Student: The target is a Mor transcription activator family protein from Sphingobacteriaceae: MPVSKIKSNIEIINELKSTGALKSLVQCGLFPAKVVYHREIYFYVDAKVEAGEKKSHAVREAAIQFNIDERNIYRILKSFSSKFLYIYE

The starting nanobody is: DVQLVESGGGVVQPGGSLRLSCVASGYTLSNSSVGWYRQAPGKEREKVAHIFDDDLTYYADSAKGRFTISRDESKNTVYLQMNSLRPEDTAAYYCRAFNLNTYRTYWGQGTLVTVSS

Predicted complex (target, then binder):
Amino acid sequence: MPVSKIKSNIEIINELKSTGALKSLVQCGLFPAKVVYHREIYFYVDAKVEAGEKKSHAVREAAIQFNIDERNIYRILKSFSSKFLYIYE
Amino acid sequence: DVQLVESGGGVVQPGGSLRLSCVASGYTLSNSSVGWYRQAPGKEREKVAHIFDDDLTYYADSAKGRFTISRDESKNTVYLQMNSLRPEDTAAYYCRAFNLNTYRTYWGQGTLVTVSS
Repeated sequence: MPVSKIKSNIEIINELKSTGALKSLVQCGLFPAKVVYHREIYFYVDAKVEAGEKKSHAVREAAIQFNIDERNIYRILKSFSSKFLYIYE
Repeated sequence: DVQLVESGGGVVQPGGSLRLSCVASGYTLSNSSVGWYRQAPGKEREKVAHIFDDDLTYYADSAKGRFTISRDESKNTVYLQMNSLRPEDTAAYYCRAFNLNTYRTYWGQGTLVTVSS
């Protein structure tokens, strides 16, 4: 039976970053560069929420600091928090 | 006290070149991503180019092939080399740094670029 594990998209992106694969995938055109700076937005918001800030306030601050509207920030957070079943052989 | 200072702006004819510099003080850019943004009169600020902590680069479509972002860690500086300048590149140019250890952002004061015939 294949082994399976549930991972969030942020966990996967962090693994790709730690090995240098994220940079390679962007350079060869398989990943858009925006994934890398969306990861920064995710960490900015997550760090503020972990420090006790309300999520809506952290998102409003991120919109100002990253020059991106709040709707797009919520999409980024939802996308990076999504989980998928991964099968290992 | 952390500061980012842009320089290198000026007036240039179409087709000309400028090199912008963003120098950090009170803060080392080695664990930072740095972006160049611009804002033309009456327009929203837009990202032009970005260099990440691992030196991966990103360019807006309007900048590809003409602009080059680079980092010189020994001078704690990020550059934007702008070639083949066009009147529509006229704007105030700002650098922004994001510290990957503290998750704080910093903005420079801006430098003016005018491309006129």

How does it sit?

Tutor: The structures and binding effects here are all computed, with nothing measured. Numbering runs sequentially along each chain, without an antibody scheme.

The nanobody lies against a mostly helical surface. In CDR2, Asp53 and Asp54 form salt bridges with target Lys17, while Phe52, Leu56 and Tyr58 pack nearby. Ser33 in CDR1 hydrogen-bonds to target Glu40. In CDR3, Arg96, Phe98, Tyr103 and Thr105 cover a patch that includes target Phe43, Tyr44 and Phe66. The framework reaches target Asn67.

Student: What does methionine in place of Leu56 do?

Tutor: The modelled interaction gets much weaker. Leucine rests against target Lys23 and Val26, whereas the mutant has no reliable placement. Methionine is also hydrophobic, so leucine's branched shape may matter.

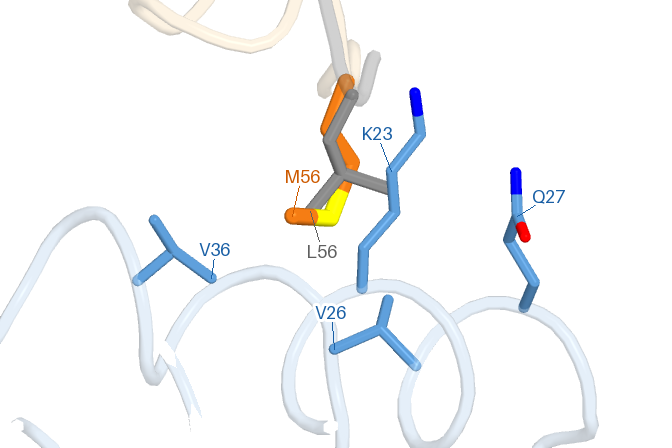
Methionine (orange) in place of Leu56 (gray), with target Lys23, Val26, Gln27 and Val36 (blue). The close-ups each come from a single predicted structure, whose polar contacts are dashed; only those that persist from model to model count as bonds in the text.

Student: And arginine in place of His50, in CDR2?

Tutor: It is predicted to impair binding. Histidine only grazes target Glu40. Arginine could in principle pair with that carboxylate, but the pose becomes uncertain, perhaps because the longer side chain lacks room.

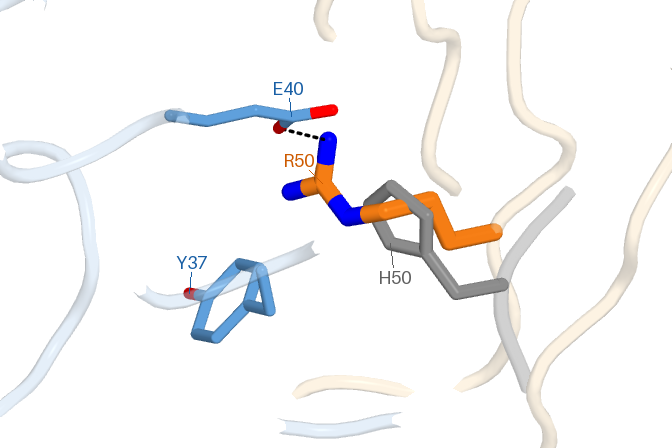
Arginine in place of His50, with target Tyr37 and Glu40.

Student: Tyrosine in place of Asp53?

Tutor: Predicted binding suffers badly. A neutral ring cannot reproduce aspartate's salt bridge to target Lys17, which may be why no convincing complex emerges.

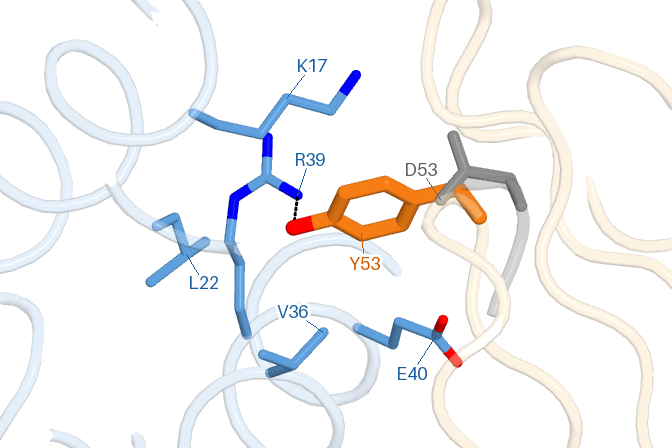
Tyrosine in place of Asp53, with target Lys17, Val36 and Arg39.

Student: What about arginine in place of Leu100, in CDR3?

Tutor: The modelled interaction becomes far weaker. Leucine only brushes target Glu40, and the mutant cannot be placed reliably, so contacts explain little. Repulsion from nearby target Lys17 and Arg39 is one possibility.

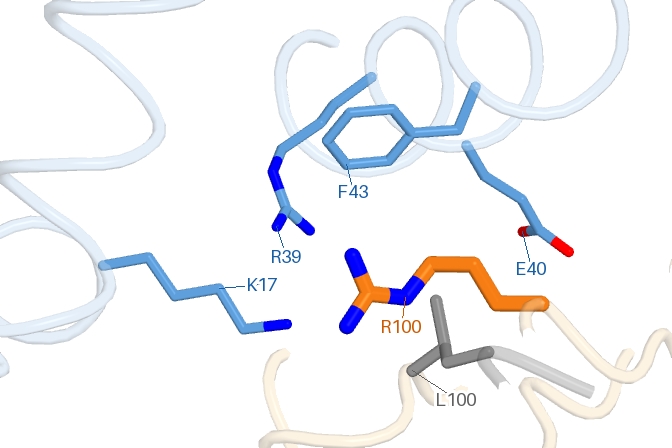
Arginine in place of Leu100, with target Lys17, Arg39 and Glu40.

Student: Aspartate in place of Phe98?

Tutor: That is predicted to impair binding severely. The ring lies against target Glu40, Tyr44 and Phe66; with aspartate, the pose is unresolved. Losing nonpolar packing and bringing a negative charge near a glutamate are both likely costs.

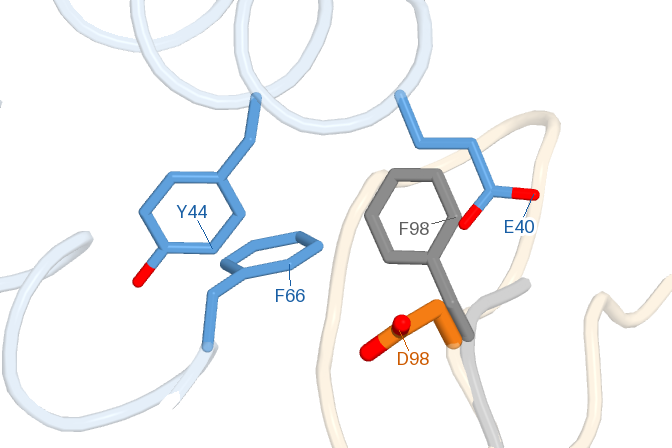
Aspartate in place of Phe98, overlaid on the earlier pose, with target Glu40, Tyr44 and Phe66.

Student: How does threonine in place of Leu56 fare?

Tutor: The modelled interaction is much weaker, with no dependable pose. Shorter and more polar, threonine probably cannot cover target Lys23 and Val26 as leucine does. Together with methionine, it suggests a need for a particular hydrophobic shape.

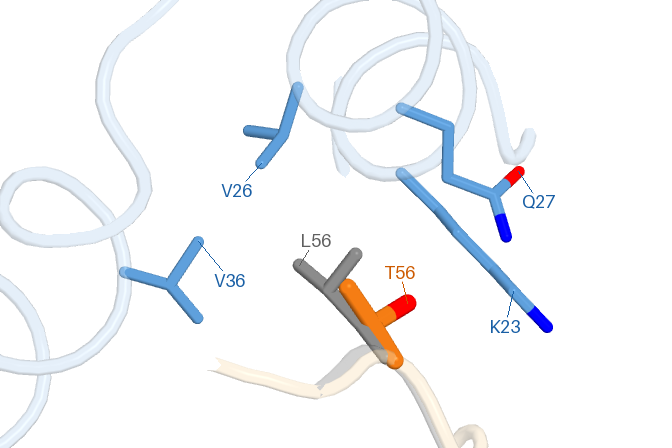
Threonine in place of Leu56, overlaid on the earlier pose, with target Lys23 and Val26.

Student: Serine in place of Thr105?

Tutor: This change is predicted to impair binding greatly. Threonine touches target Tyr44, Gln65 and Phe66 and hydrogen-bonds to that glutamine. Serine keeps the hydroxyl but lacks the methyl group, and the mutant's placement is uncertain, suggesting that nonpolar contact matters here.

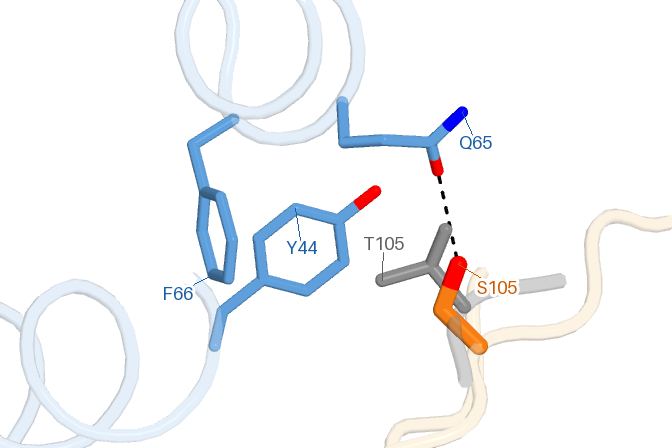
Serine in place of Thr105, with target Tyr44, Gln65 and Phe66.

Student: And tyrosine in place of Phe98?

Tutor: The modelled interaction gets weaker. The ring remains, but no trustworthy pose results. The added hydroxyl may be hard to accommodate where phenylalanine meets target Glu40, Tyr44 and Phe66.

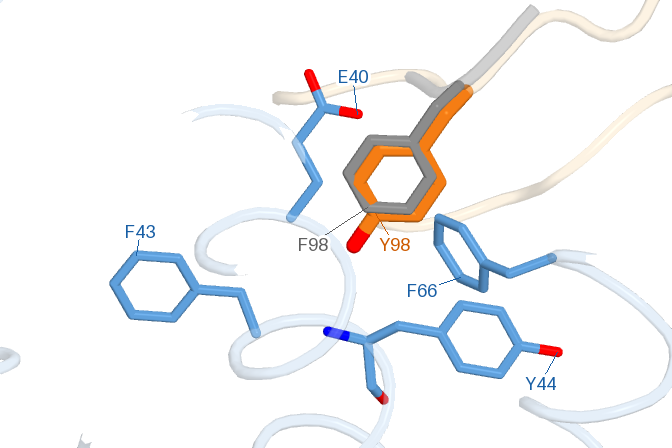
Tyrosine in place of Phe98, with target Glu40, Tyr44 and Phe66.

Student: Leucine in place of Thr105?

Tutor: The modelled interaction gets much stronger, and this mutant becomes the working design. Leucine gives up the hydrogen bond to target Gln65 but still lies against target Tyr44, Gln65 and Phe66, where more hydrocarbon probably suits the aromatic rings. Binder Arg45 and Arg96 also gain hydrogen bonds to the target backbone, at Ile64 and Gln65 respectively.

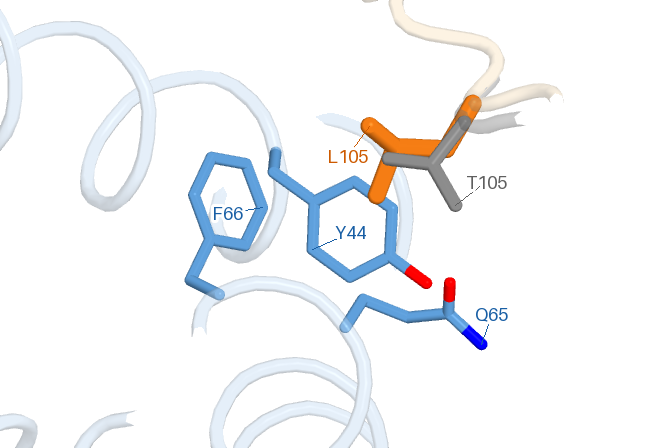
Leucine in place of Thr105, with target Tyr44, Gln65 and Phe66.

Student: What about asparagine in place of Leu105?

Tutor: It is predicted to impair binding sharply. Asparagine touches target Gln65 and hydrogen-bonds to its backbone, but loses leucine's contact with target Tyr44 and Phe66. The polar bond apparently cannot make up for that packing.

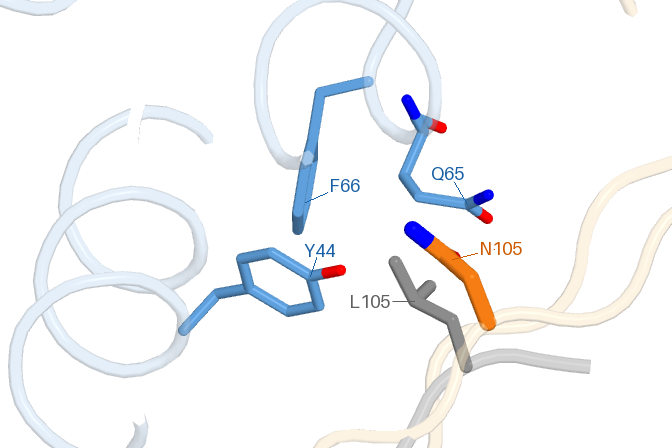
Asparagine in place of Leu105, with target Tyr44, Gln65 and Phe66.

Student: Tyrosine in place of Phe52?

Tutor: Predicted binding is about the same, so phenylalanine stays. Tyrosine keeps the contacts with target Val36 and Glu40 but loses target Tyr37. Separately, the binder's own Tyr37 leaves target Asn67. Keeping an aromatic ring seems sufficient here.

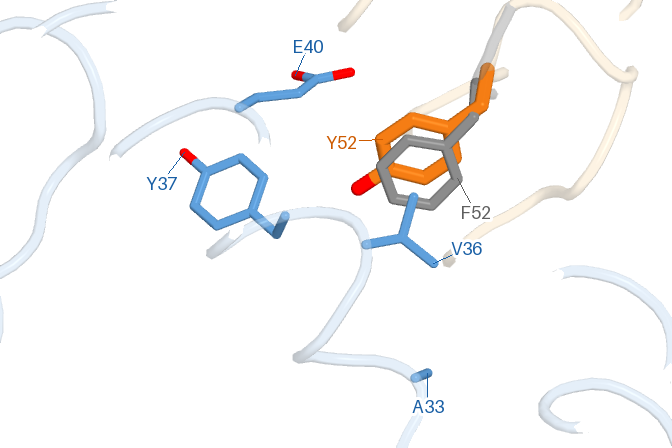
Tyrosine in place of Phe52, with target Val36, Tyr37 and Glu40.

Student: Serine in place of Phe98?

Tutor: A far weaker modelled interaction results, without a settled pose. Serine is probably too small and polar to span target Glu40, Tyr44 and Phe66 as the ring does. It is uncharged, so aspartate's problem is unlikely to be charge alone.

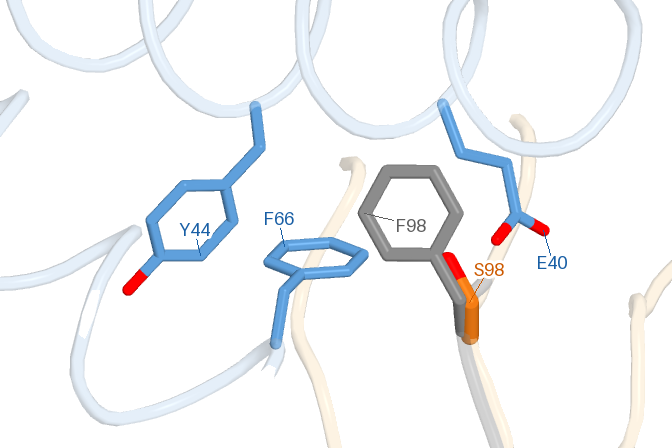
Serine in place of Phe98, with target Glu40, Tyr44 and Phe66.

Student: How about proline in place of Phe52?

Tutor: That is predicted to impair binding heavily. Proline retains contact with target Val36 but misses target Tyr37 and Glu40, and it may distort the loop. Binder Phe98 also loses target Phe66, and binder Tyr37 loses target Asn67. A new hydrogen bond from binder His50 to target Glu40 does not appear to compensate.

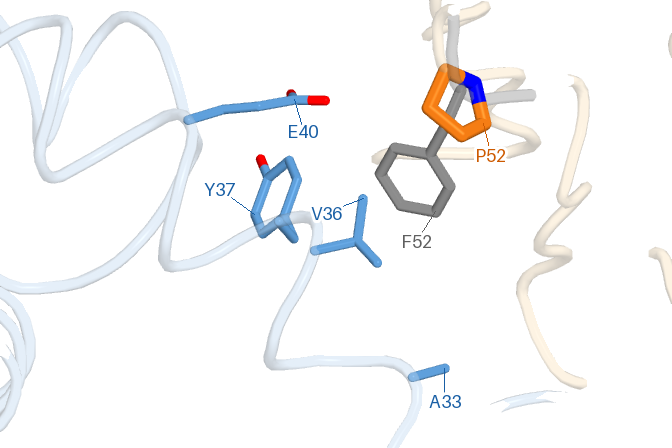
Proline in place of Phe52, with target Val36, Tyr37 and Glu40.

Student: Aspartate in place of Tyr58?

Tutor: It is predicted to improve binding, and joins Leu105 in the working design. Before this change, tyrosine only skims target Ala33. Aspartate sits against target Ala33 and Tyr37 and hydrogen-bonds to the latter, whose hydroxyl is a natural partner for a carboxylate. This seems to outweigh binder Tyr37 losing its hydrogen bond to target Tyr37 and its contact with target Asn67.

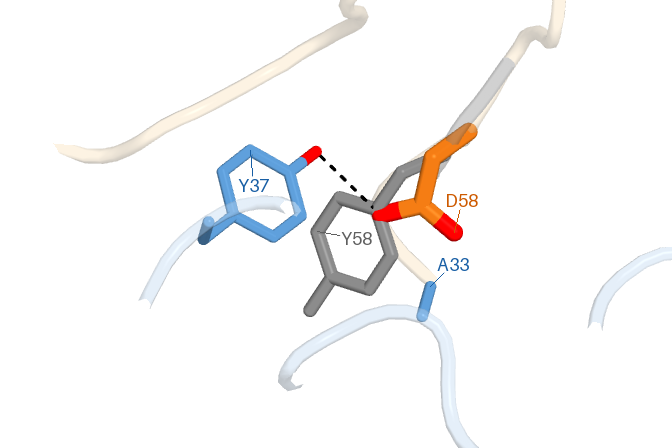
Aspartate in place of Tyr58, with target Ala33 and Tyr37.

Student: Glycine in place of Asp55, in CDR2?

Tutor: The modelled interaction is essentially unchanged, and aspartate stays. Either residue makes only glancing contact with target Lys23. Binder Arg96 loses its hydrogen bond to the backbone of target Gln65, at no evident cost.

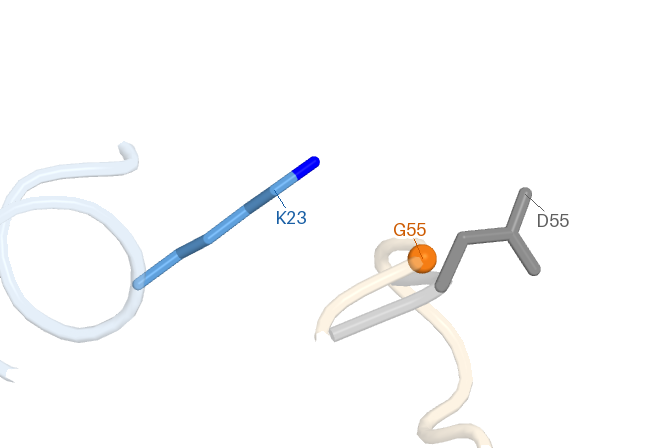
Glycine in place of Asp55, with target Lys23.

Student: And isoleucine in place of Phe52?

Tutor: Here the modelled interaction gets much weaker. Like proline, isoleucine reaches target Val36 but misses target Tyr37 and Glu40, suggesting that the site needs a broad ring. Binder Asp58 also loses its hold on target Tyr37, and binder Arg96 its bond to target Gln65.

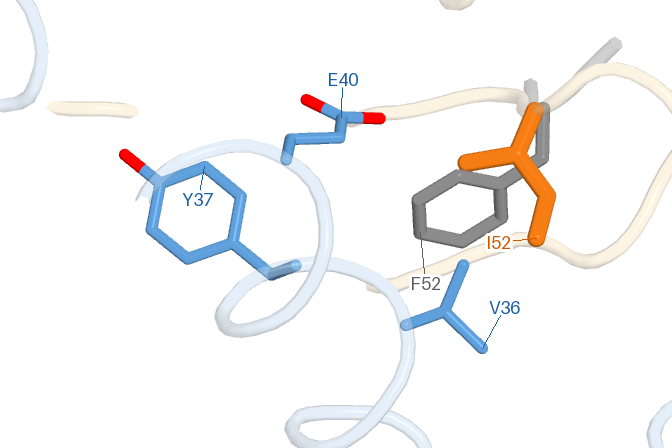
Isoleucine in place of Phe52, with target Val36, Tyr37 and Glu40.

Student: Arginine in place of Ser30, in CDR1?

Tutor: Predicted binding hardly moves, and the change is not kept. Neither side chain makes lasting contact with the target, which probably explains the tolerance.

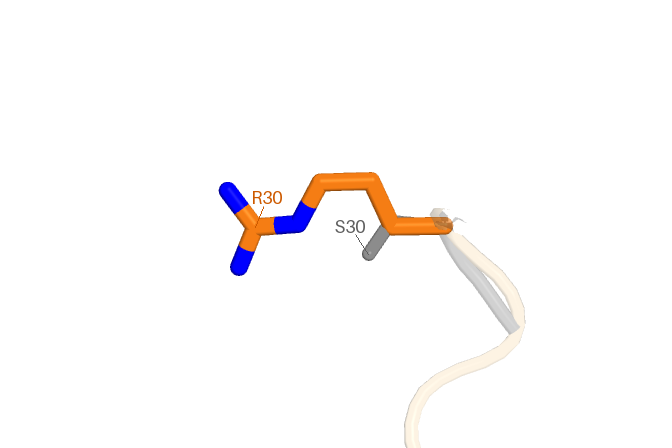
Arginine in place of Ser30, with no target residue close enough to draw.

Student: Leucine in place of Phe98?

Tutor: The modelled interaction stays about level, so the working design keeps phenylalanine. Leucine touches target Glu40 but loses target Tyr44 and Phe66. Binder Tyr103 trades target Ala47 for Tyr44, and binder Arg96 loses a salt bridge to target Glu40. Hydrophobic bulk, helped by that new Tyr103 contact, may explain why leucine is tolerated where the more polar replacements are not.

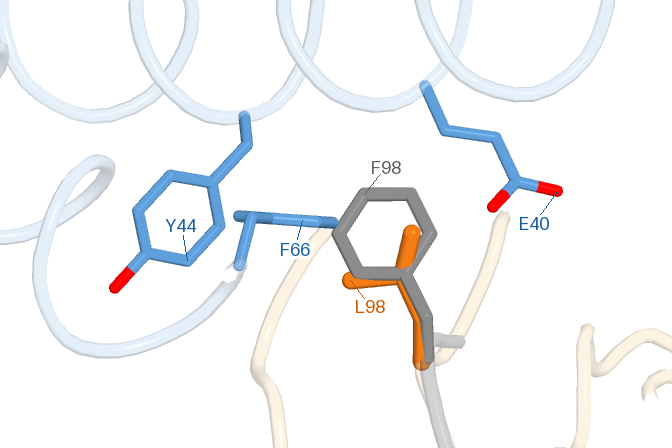
Leucine in place of Phe98, with target Glu40, Tyr44 and Phe66.

Student: Which design comes out best overall?

Tutor: The one with leucine in place of Thr105 and aspartate in place of Tyr58. Its modelled interaction is much stronger than the starting design's, though confidence in the interface is moderate. Its sequence is: DVQLVESGGGVVQPGGSLRLSCVASGYTLSNSSVGWYRQAPGKEREKVAHIFDDDLTDYADSAKGRFTISRDESKNTVYLQMNSLRPEDTAAYYCRAFNLNTYRLYWGQGTLVTVSS

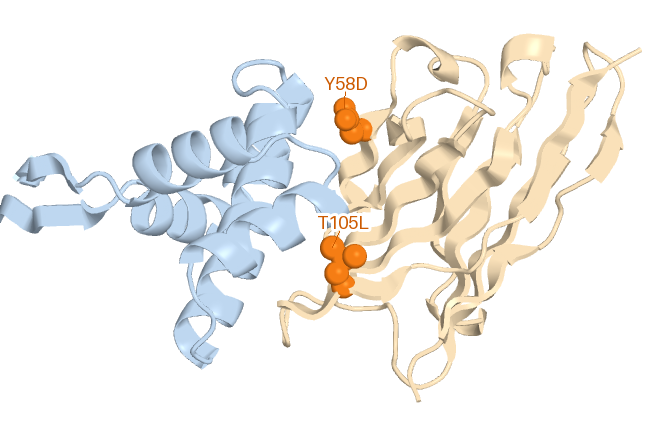
The final complex, with the target pale blue, the binder pale orange and the changed side chains as orange spheres.

Student: So what does this target want from a binder?

Tutor: The predictions favor hydrophobic side chains facing target Tyr44 and Phe66: leucine at binder position 105, and phenylalanine or leucine at 98. In CDR2, they favor an aromatic ring at 52 against target Val36 and Glu40, and leucine at 56 against target Lys23 and Val26. Aspartates suit binder positions 53 and 58, where target Lys17 and Tyr37 offer polar partners. Binder positions 30 and 55 tolerate the changes tried.

The predictions argue against small polar residues at binder positions 98 and 105, tyrosine at 53 or 98, methionine or threonine at 56, and removing the ring at 52. They also disfavor arginine at 50 or 100, even with target Glu40 close by.